Student: A tyrosine on a loop sits at the heart of this site on the ARID domain of Sol1, a SWI/SNF chromatin-remodeling subunit from Schizosaccharomyces pombe.

The target is: AASFDKFMVSLISFMEKRGTPIKSYPQINNTPINLMMLYALVMRAGGSRQVSAHNFWPKISASLGFPSPDAISLLIQYYNSYLLPYEEAWL

The starting binder, a nanobody, is: QVQLVESGGGLVQAGGSLRLSCAASGFTYPPLNMAWFRRAPGKEREFVAAIRTYGGNTFYTDSVKGRFTISRDHAKNTVSLQMNSLRPEDTAVYYCAATLDRTLDLSAFSYWGQGTRVTVSA

Computed backbone of the complex, before any changes:
């Protein structure tokens, strides 16, 4: 709870300063995506470029509770719009 | 199951104070905004106050600015509305609401409490 709140404060502030404010939690099938866990799984795997290069997205999506192939493309889209700028700023 | 439970309503004389509380449970992730709306007899629900979960910004309708204060306790997952200098026109059922959206429009709020009645006597 506290680490999720701290992560969300950082992400929302970053995206507001960047001029791309977050408007809502992204959802798959009316289930909000855990943005902190999504970011952590991607960064543990070496970043989104490495995840894509090695096709780790299905495994990450399943770990988040979205095993359907249809959900994988949505998850990638949400990562790119919500988290990729944050990942790039970390580098 | 998401539940929002309001408390603290009652009867108070004009010029008096009340503190409303809203306990939120069942959210997997904290809502992005929590808000108070009110519905006076014979009228539509209207926005009163909101607080952003992250960043802590607060928003108020003009008629309550300077008199009402919204606050949130992150650890207890509660939001409160301190209402001072109450007037008879503040008489309404007060609703706690929450949204997974950062917009404050009534239509953006998907989660609602049952309401708590506030009556302000002249």
């Amino acid at each position: 709870a506290a680490s999720f709140d701290k992560f969300m404060v950082s992400l929302i502030s970053f995206m507001e300063k960047r001029g791309t404010p977050i408007k809502s939690y992204p959802q798959i099938n009316n289930t909000p995506i855990n943005l902190m866990m999504l970011y952590a799984l991607v960064m543990r795997a070496g970043g989104s470029r490495q995840v894509s290069a090695h096709n780790f997205w299905p495994k990450i999506s399943a770990s988040l509770g979205f095993p359907s192939p249809d959900a994988i493309s949505l998850l990638i889209q949400y990562y790119n719009s919500y988290l990729l700028p944050y990942e790039e700023a970390w580098l | 199951q998401v539940q929002l439970v309001e408390s603290g309503g009652g009867l108070v004389q004009a010029g008096g104070s009340l503190r409303l509380s809203c306990a939120a449970s069942g959210f997997t992730y904290p809502p992005l905004n929590m808000a108070w709306f009110r519905r006076a007899p014979g009228k539509e629900r209207e926005f009163v106050a909101a607080i952003r979960t992250y960043g802590g910004n607060t928003f108020y309708t003009d008629s309550v600015k300077g008199r009402f204060t919204i606050s949130r306790d992150h650890a207890k997952n509660t939001v409160s509305l301190q209402m001072n200098s109450l007037r008879p026109e503040d008489t309404a059922v007060y609703y706690c609401a929450a949204t997974l959206d950062r917009t404050l429009d009534l239509s953006a709020f998907s989660y609602w409490g049952q309401g708590t009645r506030v009556t302000v006597s002249a």

How do they meet?

Tutor: Every structure and outcome here is computed, and none comes from an assay. Numbering is sequential along each chain, not by an antibody scheme.

That tyrosine is the target's Tyr25. Binder Tyr29, Pro30 and Leu32 in CDR1 gather around it, and Leu100 in CDR3 pairs with its backbone. Binder Arg102 pairs with the backbone of target Lys23 and forms a salt bridge with Glu16. In CDR2, binder Tyr54 lies against the target's helical residues Asp5, Met8, Val9 and Ile12.

Student: Would Pro30Gly/Pro31Ile/Thr99Ser/Arg102Trp make the binder better?

Tutor: Probably, yes, and by a lot, so this mutant becomes the running best. Trp102 gives up arginine's bonds to target Glu16 and Ile22, but rests on hydrophobic Ile12 and keeps the Lys23 backbone pairing. Gly30 loses most of proline's contact, while neighbouring Tyr29 gains a hydrogen bond to the backbone of target Pro32. Binder positions 31 and 99 make no lasting contact. No single substitution can take the credit.

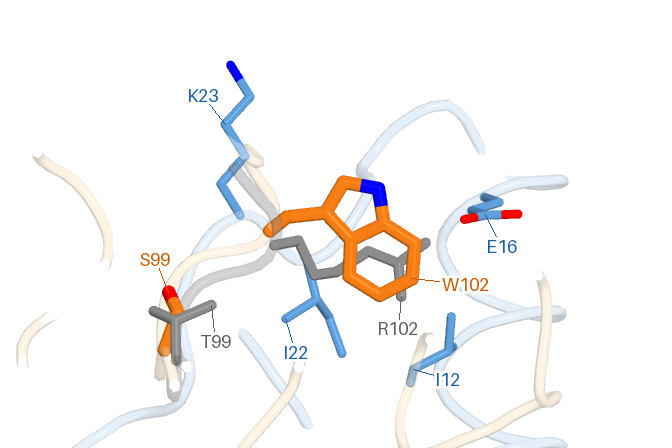
Arg102Trp and Thr99Ser, with old side chains gray, new ones orange, and target Ile12, Glu16, Ile22 and Lys23 blue. These views use one predicted model apiece and draw its polar contacts as dashes; the discussion ignores those that don't recur across predictions.

Student: Summarise the binding consequence of Tyr54Lys.

Tutor: Greatly reduced binding is predicted. Tyr54 covers target Phe4, Asp5, Met8 and Ile12, whereas the lysine mutant cannot be placed reliably. This mostly hydrophobic patch probably suits a broad ring better than a flexible, charged chain, even with Asp5 nearby.

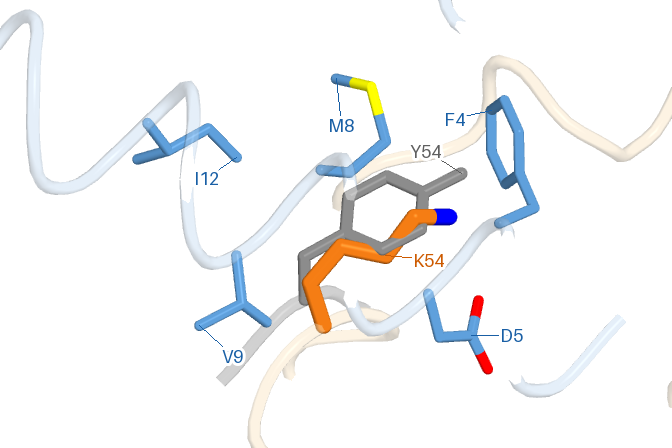
Tyr54Lys with target Phe4, Asp5, Met8, Val9 and Ile12.

Student: Say whether Leu100Tyr hurts or helps binding.

Tutor: It is predicted to help, and joins the running best. Both residues pair with the backbone of target Tyr25 and lie against Tyr25 and Gln27, but tyrosine also reaches Pro32. Aromatic rings often sit well against proline, which may explain the gain.

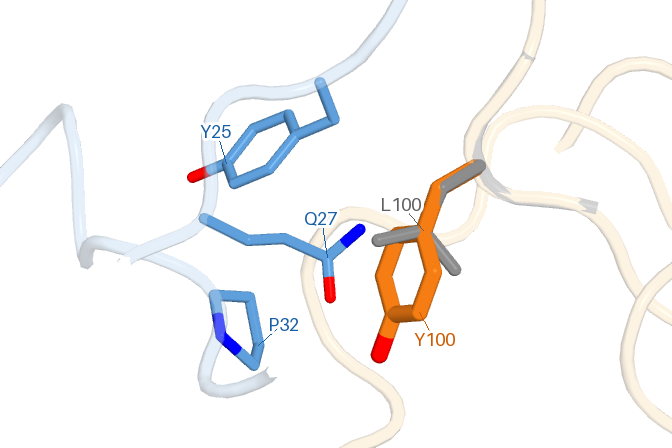
Leu100Tyr with target Tyr25, Gln27 and Pro32.

Student: Is Tyr29Ile/Gly30Val a gain-of-affinity change?

Tutor: No, predicted affinity falls steeply. Tyr29 touches target Phe4, Pro32 and Asn34, but Ile29 holds no stable contact, and Val30 only grazes target Asp5. The binder shifts, and its Leu32 leaves target Ser24 and Tyr25. Losing the ring and crowding position 30 could both contribute.

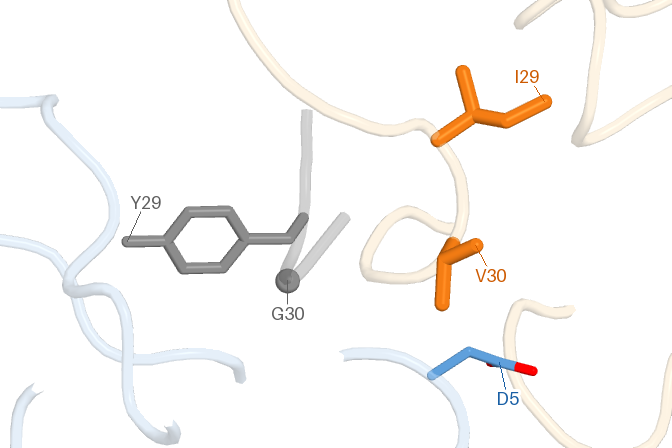
Tyr29Ile/Gly30Val with target Asp5, the old binder laid onto the new pose.

Student: Would Gly30Ser/Tyr100Leu/Asp101Ser/Trp102Leu make the binder better?

Tutor: Probably not; it looks worse. Leu100 and Leu102 keep their backbone bonds but lose packing against target Tyr25 and Lys23, respectively, and binder Arg72 loses a salt bridge to target Asp5. Ser30 now meets target Tyr25 and Pro32, and Ser101 bonds to the Lys23 backbone, apparently without making up the difference.

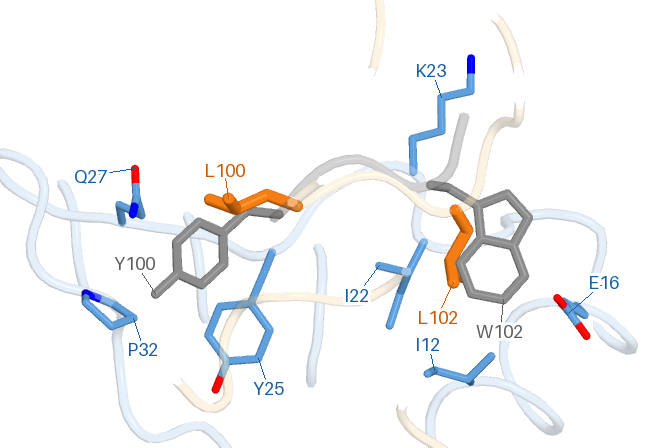
Tyr100Leu and Trp102Leu with target Ile12, Lys23, Tyr25, Gln27 and Pro32.

Student: Summarise what Asp101Asn/Trp102Arg does to binding.

Tutor: Predicted binding is essentially unaltered, so the running best stays. Arg102 trades contact with target Ile12 for the Glu16 salt bridge and contact with Pro21, while binder position 101 stays peripheral. Charged and hydrophobic contacts seem roughly interchangeable here, which cautions against crediting tryptophan for the first mutant's gain.

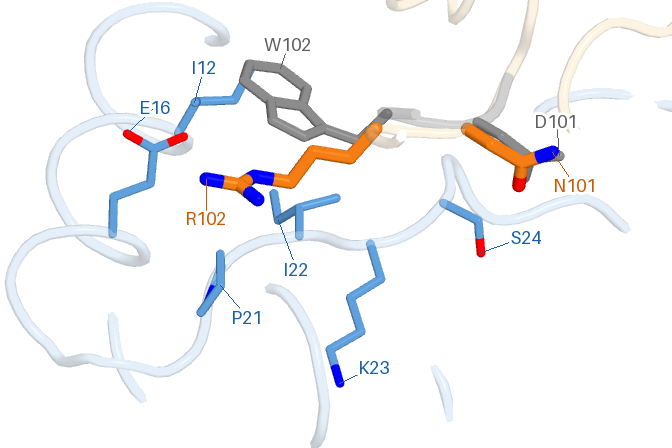
Asp101Asn/Trp102Arg with target Ile12, Glu16, Pro21 and Lys23.

Student: Does Tyr100Leu/Thr103Ser hurt or help?

Tutor: It hurts slightly in the prediction. Leu100 falls short of target Pro32, and binder Tyr29 loses its hydrogen bond to that residue. Binder position 103 stays off the target either way, so the missing ring is the likelier cause.

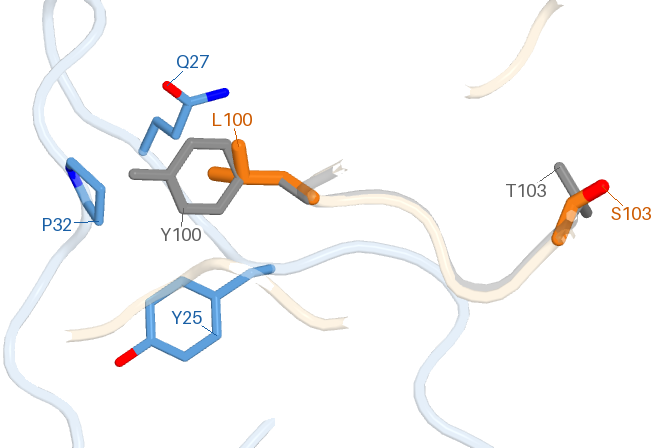
Tyr100Leu/Thr103Ser with target Tyr25, Gln27 and Pro32.

Student: Does Phe27Leu/Tyr29Ser/Tyr100Asn/Trp102Lys gain affinity?

Tutor: No, it reduces computed affinity. Leu27 loses target Thr31, Ser29 retains only target Phe4, and Asn100 keeps just its backbone bond. Lys102 forms a salt bridge with target Glu16, but that seemingly cannot replace so much aromatic packing.

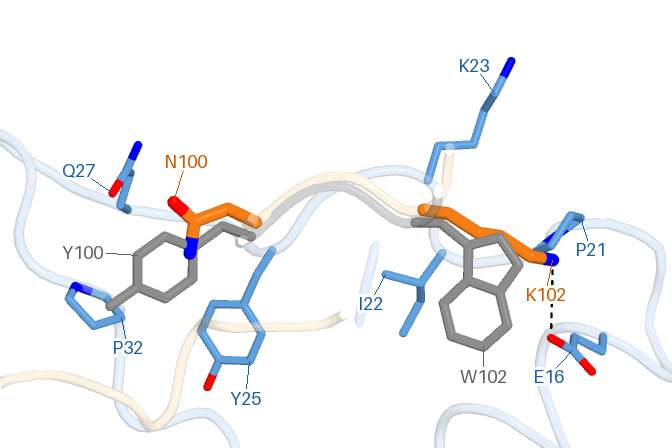
Trp102Lys and Tyr100Asn with target Glu16, Lys23, Tyr25, Gln27 and Pro32.

Student: Would Gly30Tyr make the binder better?

Tutor: Probably not; it looks far worse. Glycine only brushes target Phe4 and Tyr25, while the new ring lies against Tyr25 and Pro32. However, binder Phe27 and Tyr29 both lose their hold on target Pro32. The added bulk may displace useful neighbours, or the loop may need glycine's backbone freedom.

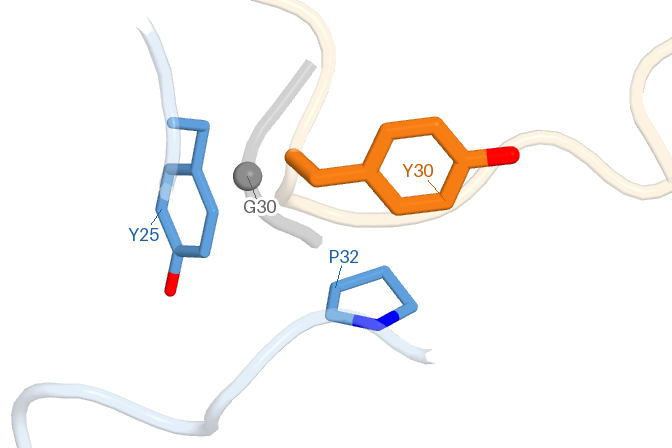
Gly30Tyr with target Tyr25 and Pro32.

Student: What is the binding consequence of Tyr54Asn?

Tutor: Modelled binding is sharply reduced. Asparagine keeps target Ile12 but loses Phe4, Asp5 and Met8. Binder Trp102 also leaves Ile12, and the salt bridge from binder Arg72 goes. A short polar side chain appears unable to cover this helical face.

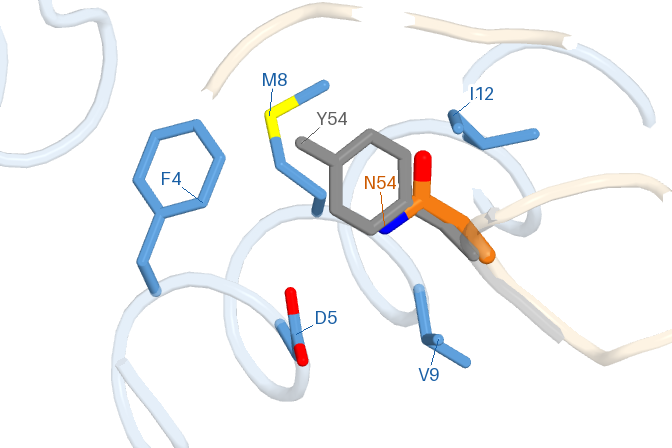
Tyr54Asn with target Phe4, Asp5, Met8, Val9 and Ile12.

Student: Say whether Phe27Thr/Gly30Trp/Tyr54His/Trp102Asp hurts or helps.

Tutor: It is predicted to hurt badly. No dependable arrangement emerges, so there are no new contacts to read. The mutant alters positions 30 and 54, both already sensitive, and could put a negative charge near target Glu16, but the blame cannot be divided.

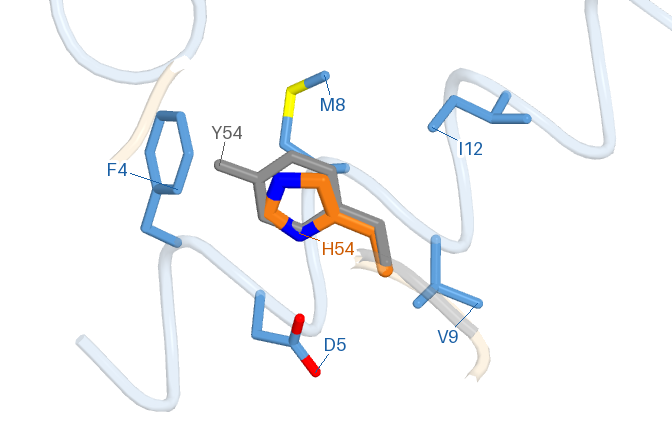
Tyr54His with target Phe4, Asp5, Met8, Val9 and Ile12.

Student: Is Asn57Ser/Tyr100Leu a gain-of-affinity pair?

Tutor: No, expected affinity drops. Binder position 57 has no lasting contact before or after, and here Leu100 touches the same residues as tyrosine. The losses lie elsewhere: binder Phe27's packing and Tyr29's hydrogen bond at target Pro32, and binder Arg72's salt bridge. Tyr100 may help to seat CDR1.

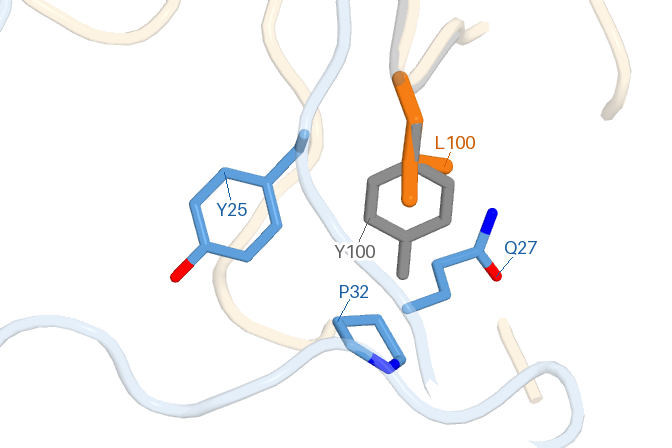
Tyr100Leu with target Tyr25, Gln27 and Pro32.

Student: Would Gly30Ser/Tyr100Leu improve the binder?

Tutor: Probably not; it looks much worse. Ser30 gains contact with target Tyr25 and Pro32, while Leu100 loses Gln27 and Pro32. Again, extra contact from position 30 brings no evident benefit. The contacts don't explain why this pair fares worse than the earlier mutant containing both substitutions.

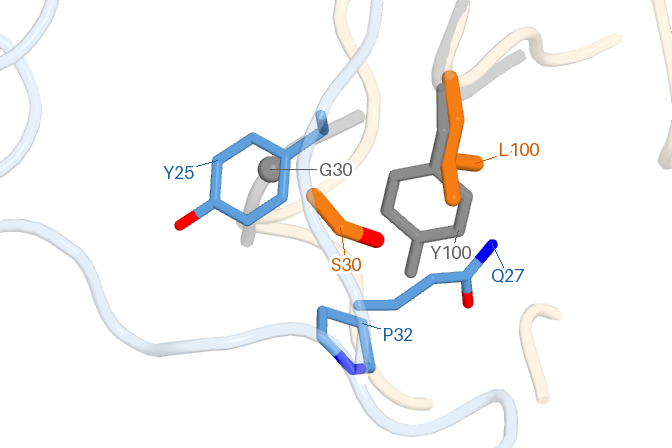
Gly30Ser/Tyr100Leu with target Tyr25, Gln27 and Pro32.

Student: Summarise the effect of Tyr100Leu/Asp101Ser/Trp102Leu/Asp105Glu.

Tutor: Strongly reduced binding, by prediction. Leu102 misses target Ile12 and binder Arg72 loses its salt bridge, but Leu100 keeps tyrosine's partners, Ser101 stays marginal and Glu105 stays clear of the target. Replacing both rings may thin the packing, though these modest changes hardly account for so large a drop.

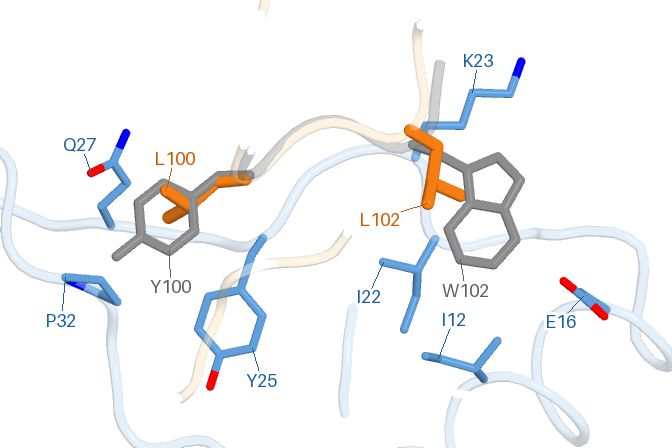
Tyr100Leu and Trp102Leu with target Ile12, Lys23, Tyr25, Gln27 and Pro32.

Student: Does Gly55Leu/Tyr100Leu/Asp101Ser/Trp102Arg hurt or help?

Tutor: It hurts modelled binding. Leu55 settles on target Val9 and Ile12, Arg102 bridges to Glu16, and binder Lys76 replaces Arg72 at target Asp5. Meanwhile, Leu100 loses target Pro32 and binder Tyr54 loses Asp5. The new contacts apparently don't repay what is disturbed.

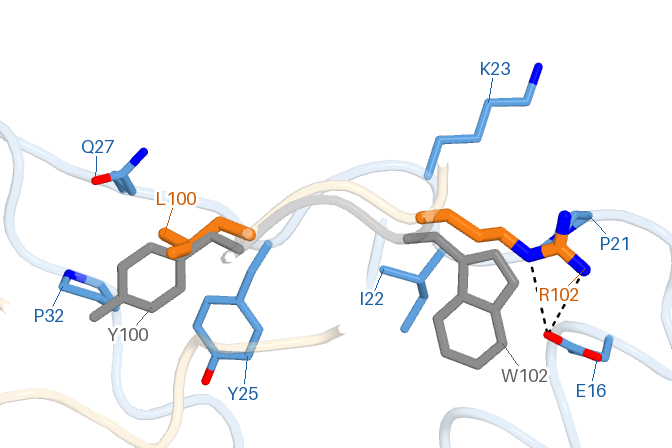
Tyr100Leu and Trp102Arg with target Glu16, Pro21, Lys23, Tyr25 and Pro32.

Student: Is Asp101Gln/Trp102Gln a gain-of-affinity change?

Tutor: Yes, predicted affinity improves slightly, making this the running best. Gln102 gives up target Ile12 but keeps its packing and backbone bond with Lys23, while Gln101 only skims Lys23 and Ser24. Binder Tyr29 gains target Tyr25 and Ile33, but it does that in some poorer mutants too, so the contacts leave this small gain unexplained.

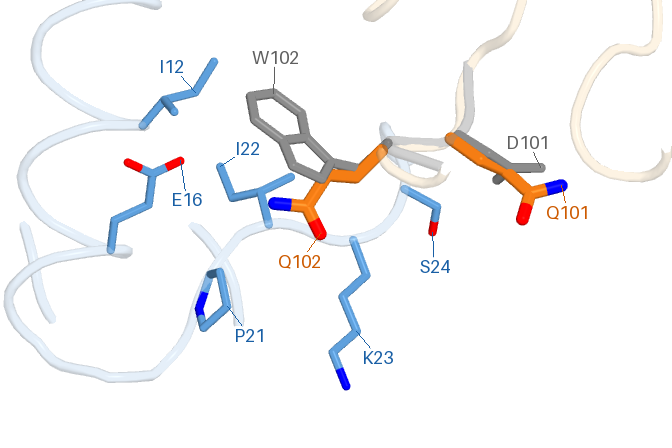
Asp101Gln/Trp102Gln with target Ile12, Glu16, Lys23 and Ser24.

Student: Would Tyr54Phe/Gln102Leu make the binder better?

Tutor: Probably not; it looks worse. Both new residues keep their predecessors' partners. Binder Tyr100 loses packing against target Tyr25, although binder Phe27 and Arg72 regain contacts. The hydroxyl at 54 or a polar side chain at 102 may matter, but this pair cannot separate them.

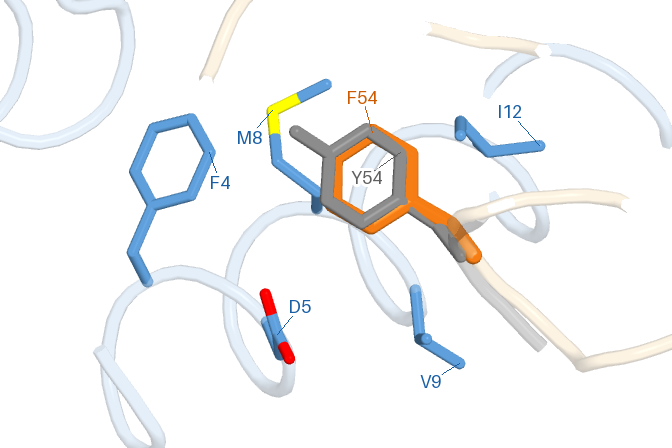
Tyr54Phe with target Phe4, Asp5, Met8, Val9 and Ile12.

Student: Which design is best overall?

Tutor: The one carrying Pro30Gly/Pro31Ile/Thr99Ser/Leu100Tyr/Asp101Gln/Arg102Gln. It is predicted to bind far better than the start, with a confidently modelled interface.

Its sequence is: QVQLVESGGGLVQAGGSLRLSCAASGFTYGILNMAWFRRAPGKEREFVAAIRTYGGNTFYTDSVKGRFTISRDHAKNTVSLQMNSLRPEDTAVYYCAASYQQTLDLSAFSYWGQGTRVTVSA

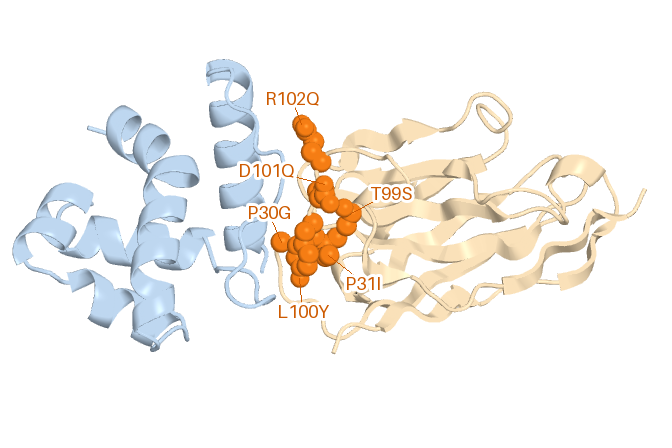
The whole final complex, with the target pale blue, the binder pale orange and side chains that differ from the start as orange spheres.

Student: So what does this target want from a binder?

Tutor: The predictions favor tyrosines at binder positions 29, 54 and 100. Tyr29 spans target Phe4, Tyr25 and Pro32 through Asn34, hydrogen bonding to the Pro32 backbone, though it is never substituted alone. Tyr54 covers the helical patch of Phe4, Asp5, Met8 and Ile12. Tyr100 lies across Tyr25, Gln27 and Pro32, and is the only gain traced to a single substitution.

They also favor backbone pairing from binder positions 100 and 102 to target Tyr25 and Lys23. The side chain at 102 is freer: glutamine, arginine and tryptophan all serve, and a salt bridge to target Glu16 looks optional. In support, binder Leu32 rests on target Ser24 and Tyr25, and framework His74 hydrogen bonds to target Asp5.

Finally, they favor keeping glycine at binder position 30, and avoiding lysine or asparagine at 54 and the loss of the rings at 29 and 100. An added contact seems to be worth little here if it unsettles those tyrosines.